# Minibinder design against a Balneolaceae DUF411 protein

The target is a DUF411 domain-containing protein from Balneolaceae, and the sequence shown may be just one domain of it.

Target sequence: MRKLIHNTLFAMLILGLVSACSQNRSDNSGGAEKASFTMYKNEGCVCCADWASYMEANGYDVTEQPIDNLAAFKFTNKVPNDMSSCHTSIINGYVVEGHVPVEDIERLLNEKPDAKGIAVPGMPIGSPGMENPNRPDDAYDVMIFQEDGSRQVYASH

Starting 93-residue minibinder: ETMLERAEKYYEKYEKELEDLFEKYGIEKTASGIFNFRMAFEQGLTQAKSAGIDLKNLEFDFDGKKIKFDMDLDEEKAKEMSYALVGMYFKYN

The site is mostly loops: target residues 42–45, 67–68, 84–86, 122–125 and 129–135, together with helical Val46, Cys47 and Asp50. The binder meets it with three helices. All structures and outcomes here are computed predictions, with no experimental measurements behind them. Each mutant is built on, and compared with, the best design so far, called the reference.

## The surface around target Val46 and Met123

Taken on its own, V86A is predicted to disfavor binding. Binder Val86, in helix 3, only grazes target Val46 and Met123, and alanine makes no consistent contact. Even this marginal side chain may fill useful space.

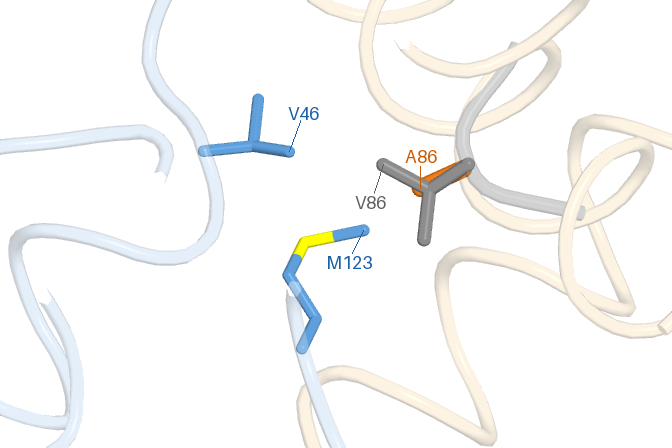
V86A near target Val46 and Met123, with the old side chain in gray, the new one in orange and target residues in blue. In every panel, a dashed line is a polar contact in that particular model; the text goes by what most predictions agree on, which may be fewer bonds.

Against the target, the F35D/Q43Y mutant is predicted to perform on par with the reference, which stays in place. In helix 2, binder Phe35 rests on target Ser85 and Cys86, whereas aspartate just brushes Met123. Binder position 43 remains peripheral as tyrosine. The Phe35 ring may be dispensable, though small gains elsewhere, such as binder Leu45 reaching target Glu43, could mask a cost.

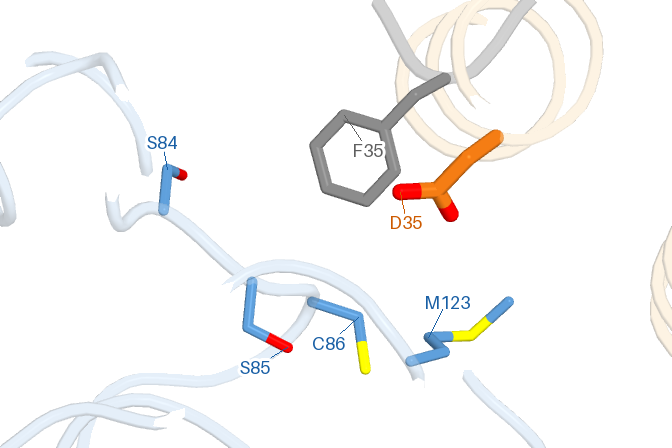
F35D with target Ser84, Ser85, Cys86 and Met123.

Where Y83A/F90K is made, predicted affinity falls sharply. In the reference, binder Tyr83 covers target Val46, and binder Phe90 lies on Met123, Ile125 and Met130. The mutant cannot be placed reliably. Stripping both aromatic rings from helix 3 probably costs nonpolar packing, but their shares cannot be separated.

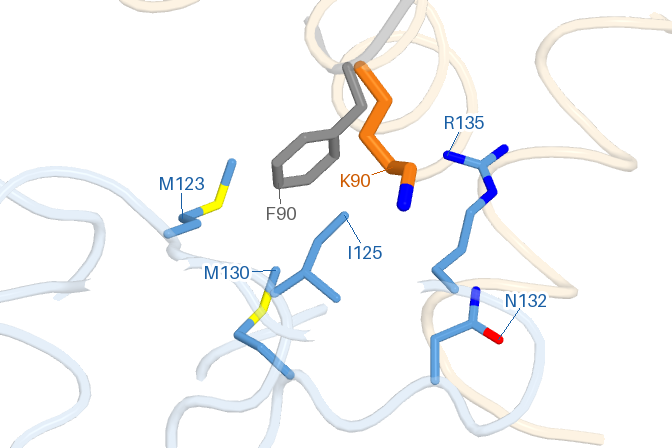
F90K, laid onto the earlier design's pose, with target Met123, Ile125, Met130, Asn132 and Arg135.

The L4M/Y83W pair appears to disfavor binding in the prediction. In helix 1, binder Leu4 touches target Met130 and Asn132, while methionine keeps only Asn132. Binder Trp83 sits on target Val46 as tyrosine does. Either the lost contact or the bulkier ring could be responsible.

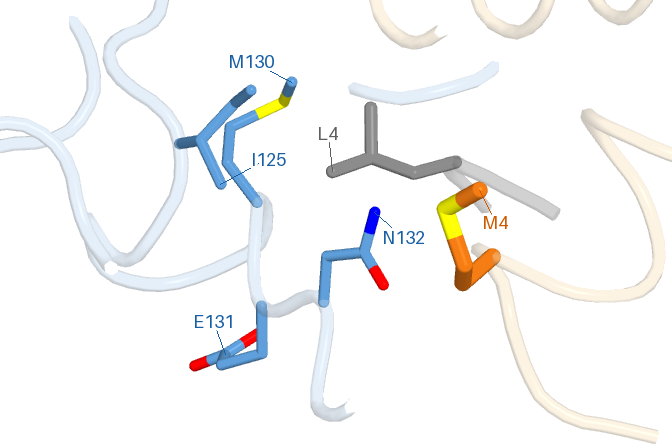
L4M with target Ile125, Met130, Glu131 and Asn132.

## The target's Asn42 and Met130 loops

The E42R mutant is predicted to perform far worse than the reference. Binder Glu42, in helix 2, lies against target Asn42, and with arginine no dependable binding mode emerges. A longer, positive side chain may fit poorly beside a loop that also carries target Glu43, despite that residue's negative charge.

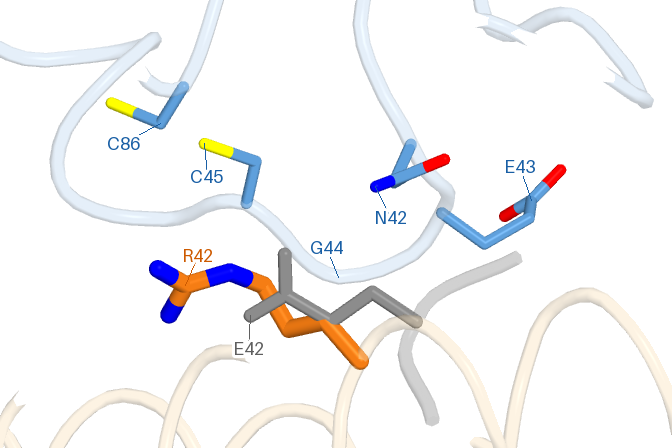
E42R with target Asn42, Glu43, Gly44, Cys45 and Cys86.

With F90W, predicted affinity is preserved, and the reference is retained. Binder Trp90 keeps target Ile125 and Met130, trades Met123 for Asn132, and forms a backbone hydrogen bond to Arg135. This patch seems to accept a larger aromatic ring without rewarding it.

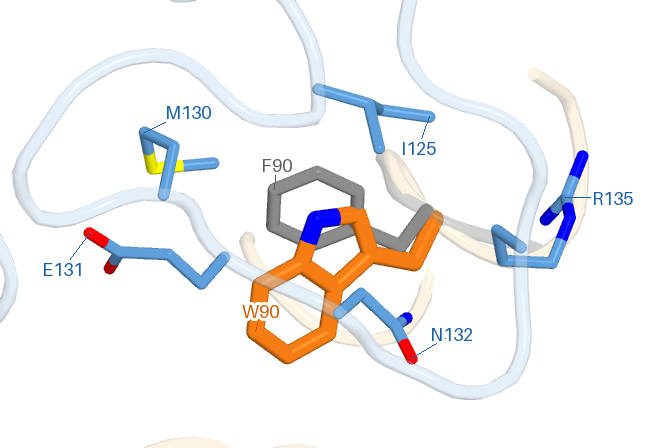
F90W, with the old binder laid onto the new pose, beside target Ile125, Met130, Glu131, Asn132 and Arg135.

Taken together, K49E/V86A is predicted to disfavor binding strongly. Binder Lys49, in helix 2, forms a salt bridge with target Glu43, and glutamate puts like charges side by side instead. Binder Ala86 again makes no lasting contact. Since V86A alone costs less, the charge reversal probably adds to the loss.

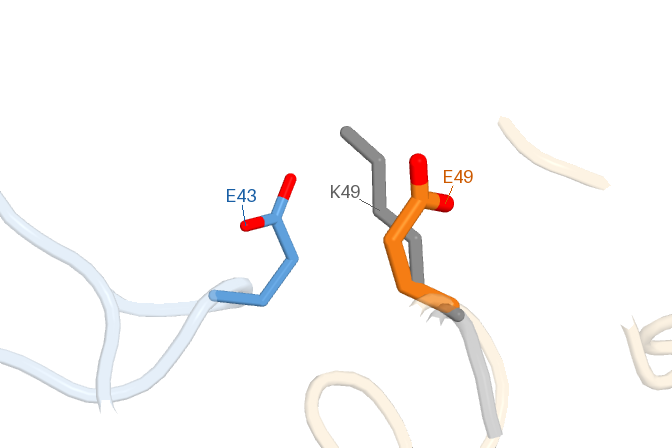
K49E beside target Glu43.

The M3K mutant fares far worse than the reference in the prediction. Binder Met3, in helix 1, nestles against target Cys47 and Met130, while the lysine mutant has no trustworthy docked structure. A charge in place of methionine plausibly spoils this sulfur-rich, nonpolar contact.

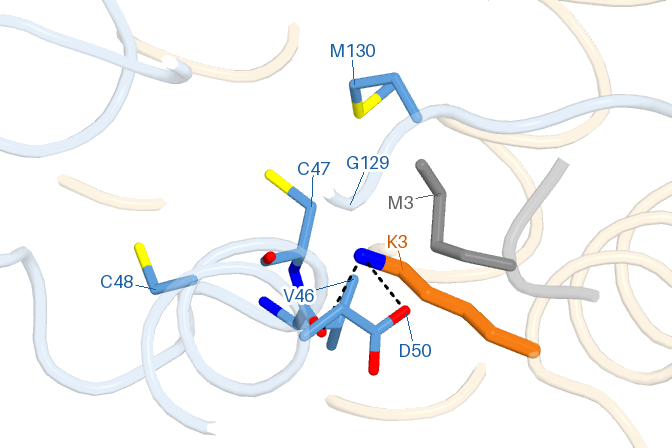
M3K with target Val46, Cys47, Asp50, Gly129 and Met130.

Where E8K/T46I is made, modelled affinity drops steeply. Binder Glu8 has no regular target contact, but binder Thr46, in helix 2, hydrogen-bonds to the backbone of target Glu43. Isoleucine has no polar group to offer there. The mutant's placement is too uncertain to interpret, and E8K may also contribute.

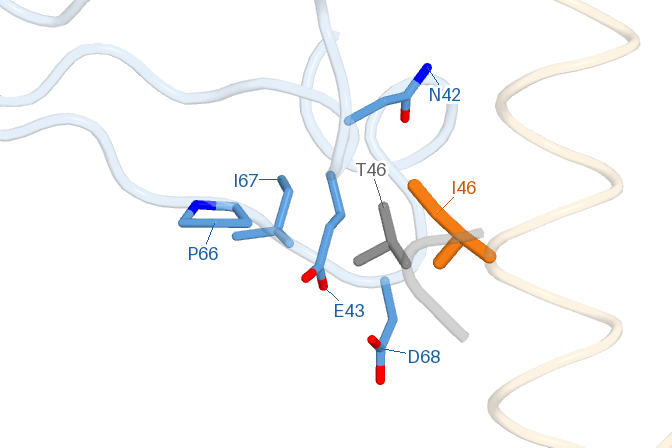
T46I with target Asn42, Glu43, Pro66, Ile67 and Asp68.

The L4Y/T46E pair is predicted to be binding-neutral and is not kept. Binder Tyr4 trades target Met130 for Pro133 and a hydrogen bond to Asn134. Binder Glu46 gives up the bond to target Glu43 and sits near the like-charged Asp68, which loses its hydrogen bond from binder Ser50. Gains at one end, including more packing by binder Tyr89 and Phe90, may offset losses at the other. The Thr46 bond is therefore not indispensable in every setting.

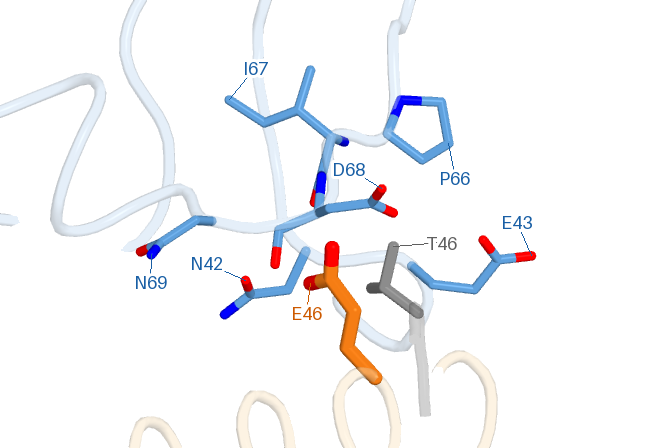
T46E with target Asn42, Glu43, Ile67, Asp68 and Asn69.

## Binder helix 2, from target Asp68 to Cys86

The S50K/D61E mutant is predicted to perform better than the reference and replaces it. Binder Ser50 hydrogen-bonds to target Asp68, whereas lysine lies along that residue and forms a salt bridge. Binder Thr46 also gains contact with it. Binder position 61, in a strand, stays off the interface, so charge pairing is the likelier explanation, though neither mutation is tested alone.

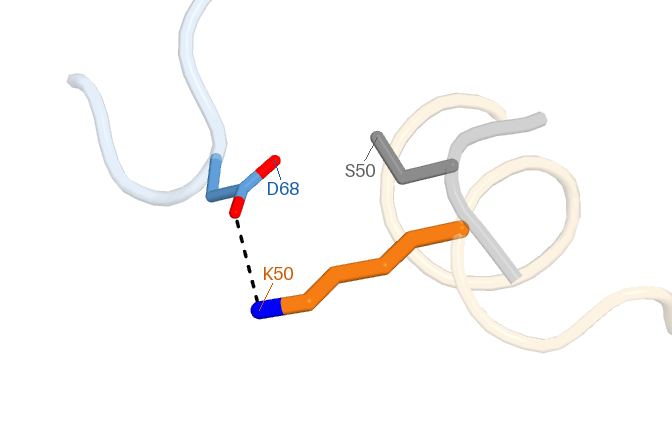
S50K beside target Asp68.

With F35M/E42D, predicted affinity falls a long way. Binder Met35 keeps target Gly122 and Met123 but loses Ser85 and Cys86. Binder Asp42 holds target Asn42 but no longer reaches Gly44 and Cys45, which glutamate touches in this reference. Binder Thr46 and Lys49 also lose contacts with target Glu43. Because position 35 tolerates aspartate in F35D/Q43Y, suspicion falls on the shortened residue 42, without proof.

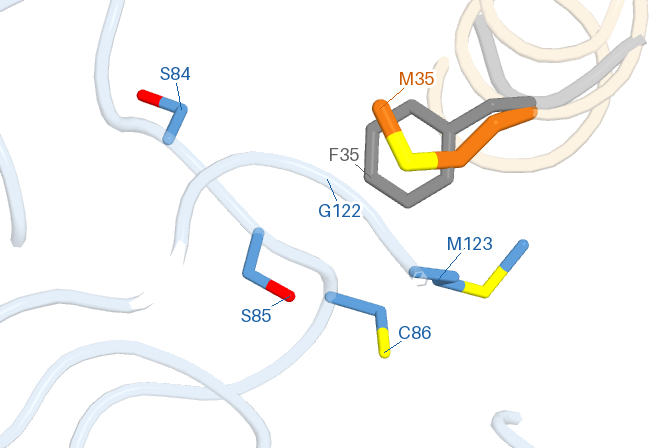
F35M with target Ser84, Ser85, Cys86, Gly122 and Met123.

Taken on its own, R38Q is predicted to favor binding, and this mutant becomes the reference. Binder Arg38 leans on target Met123, which glutamine only skims, while binder Thr46 gains a hydrogen bond to target Asn42. Removing a bulky charge beside a nonpolar residue may let helix 2 settle, but the contacts at position 38 do not themselves explain the gain.

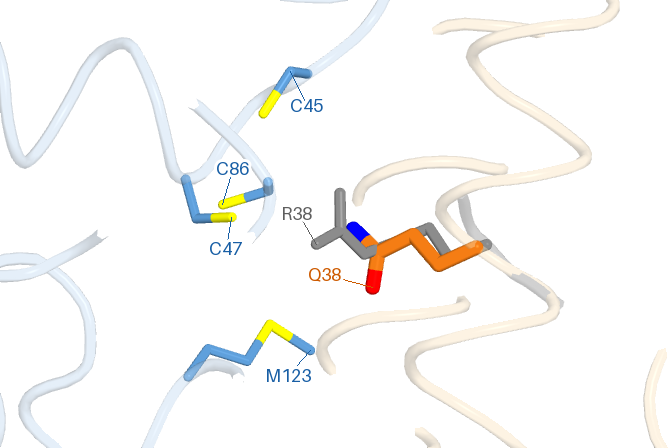
R38Q with target Cys45, Cys47, Cys86 and Met123.

The M39F mutant is predicted to match the reference and is set aside. Binder Met39 rests on target Cys86, while phenylalanine lies on Leu70 and Lys74 instead. One packing surface seems to substitute for another.

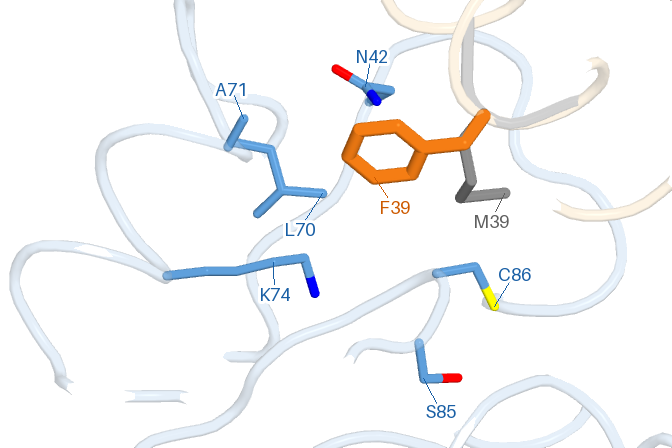
M39F with target Asn42, Leu70, Ala71, Lys74, Ser85 and Cys86.

## The target's Met130 loop and Cys45–Asp50 segment

Where F90R is made, computed affinity drops sharply. Binder Arg90 keeps the backbone hydrogen bond to target Arg135 and adds a bond to the Glu131 backbone, but loses the ring's packing on Ile125, Met130 and Asn132. Together with the tryptophan and lysine mutants, this suggests that polar bonds cannot replace a large nonpolar surface here.

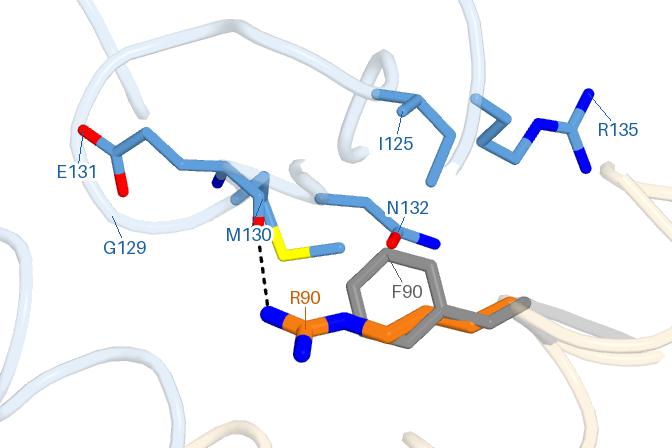
F90R with target Ile125, Met130, Glu131, Asn132 and Arg135.

The L4F/L45E pair appears binding-neutral in the prediction, leaving the reference unchanged. Binder Phe4 touches target Asn132 and Pro133 just as leucine does, and binder position 45 remains marginal. A new salt bridge from binder Arg6 to target Asp50 may balance the hydrogen bonds lost from binder Thr46 and Ser82.

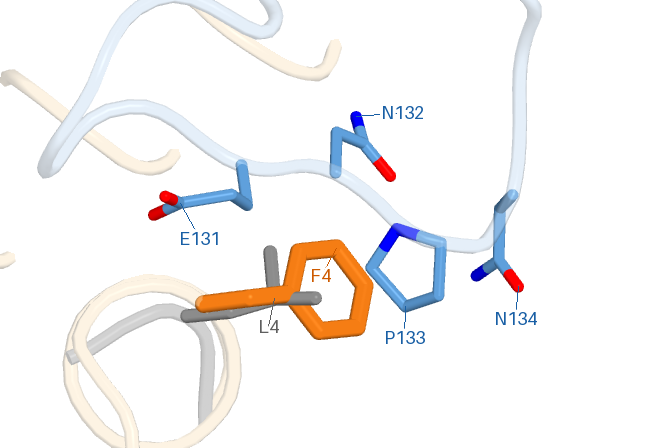
L4F with target Glu131, Asn132, Pro133 and Asn134.

The M39I/V86K mutant is predicted to outperform the reference and is carried forward. Binder Ile39 keeps the contact with target Cys86. Where binder Val86 merely grazes target Val46, lysine extends along Cys47 and Met130, forms a salt bridge with Asp50 and hydrogen-bonds to the Gly129 backbone. Its hydrocarbon stem and charged tip each find suitable partners. This makes V86K the likelier contributor and fits the loss with alanine, although M39I may help too.

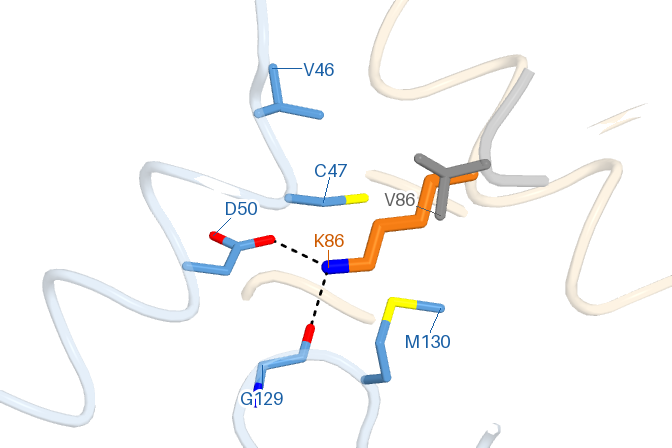
V86K with target Val46, Cys47, Asp50, Gly129 and Met130.

When E42R is made in this reference, predicted affinity again falls steeply. Binder Arg42 retains target Asn42 and Cys45 and adds Gly44, while binder Leu45 loses target Glu43 and binder Lys86 loses Cys47. These modest shifts do not account for so large a loss, and an unsuitable size or charge remains an inference.

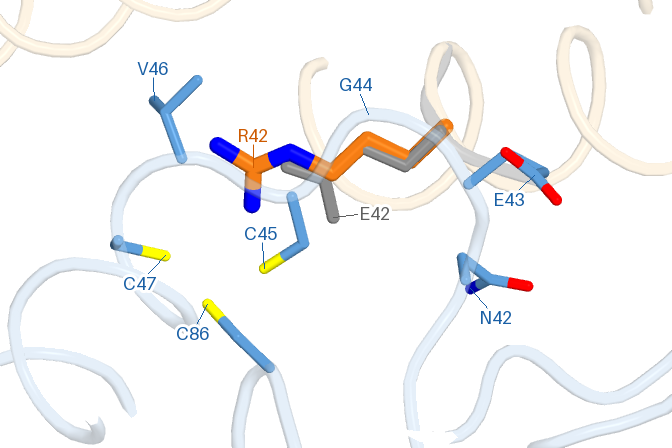
E42R with target Asn42, Glu43, Gly44, Cys45, Cys47 and Cys86.

## The resulting interface

The best design carries R38Q/M39I/S50K/D61E/V86K. It is predicted to bind far better than the starting design, and its interface is modelled with confidence.

Final sequence: ETMLERAEKYYEKYEKELEDLFEKYGIEKTASGIFNFQIAFEQGLTQAKKAGIDLKNLEFEFDGKKIKFDMDLDEEKAKEMSYALKGMYFKYN

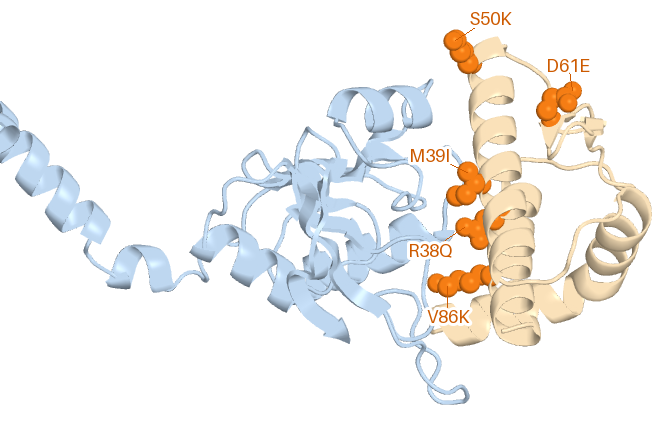
The final complex, with the target in pale blue, the binder in pale orange and side chains that differ from the start as orange spheres.

The predictions favor nonpolar cover for target Met123, Ile125 and Met130. This comes from binder Met3, Tyr89 and an aromatic residue at 90, either phenylalanine or tryptophan. Binder Tyr83 covers target Val46 and, in the final model, hydrogen-bonds to Asp50.

They also favor lysines facing the target's acidic residues: binder Lys49 at Glu43, Lys86 at Asp50 and Lys50 at Asp68, although the final model shows this last pair packing without a salt bridge. Along helix 2, the favored binder residues are glutamine at 38, a nonpolar residue at 39, glutamate at 42 and threonine at 46, which hydrogen-bonds to target Asn42 and Glu43. Binder positions 4, 35, 43 and 45 look more forgiving, on evidence from paired mutations only.

Positive charge is not favored everywhere. The predictions argue against lysine at binder position 3, arginine at 42 or 90, and alanine at 86. With less certainty, because each comes with a second mutation, they also argue against aspartate at 42, isoleucine at 46, glutamate at 49, and alanine or tryptophan at 83.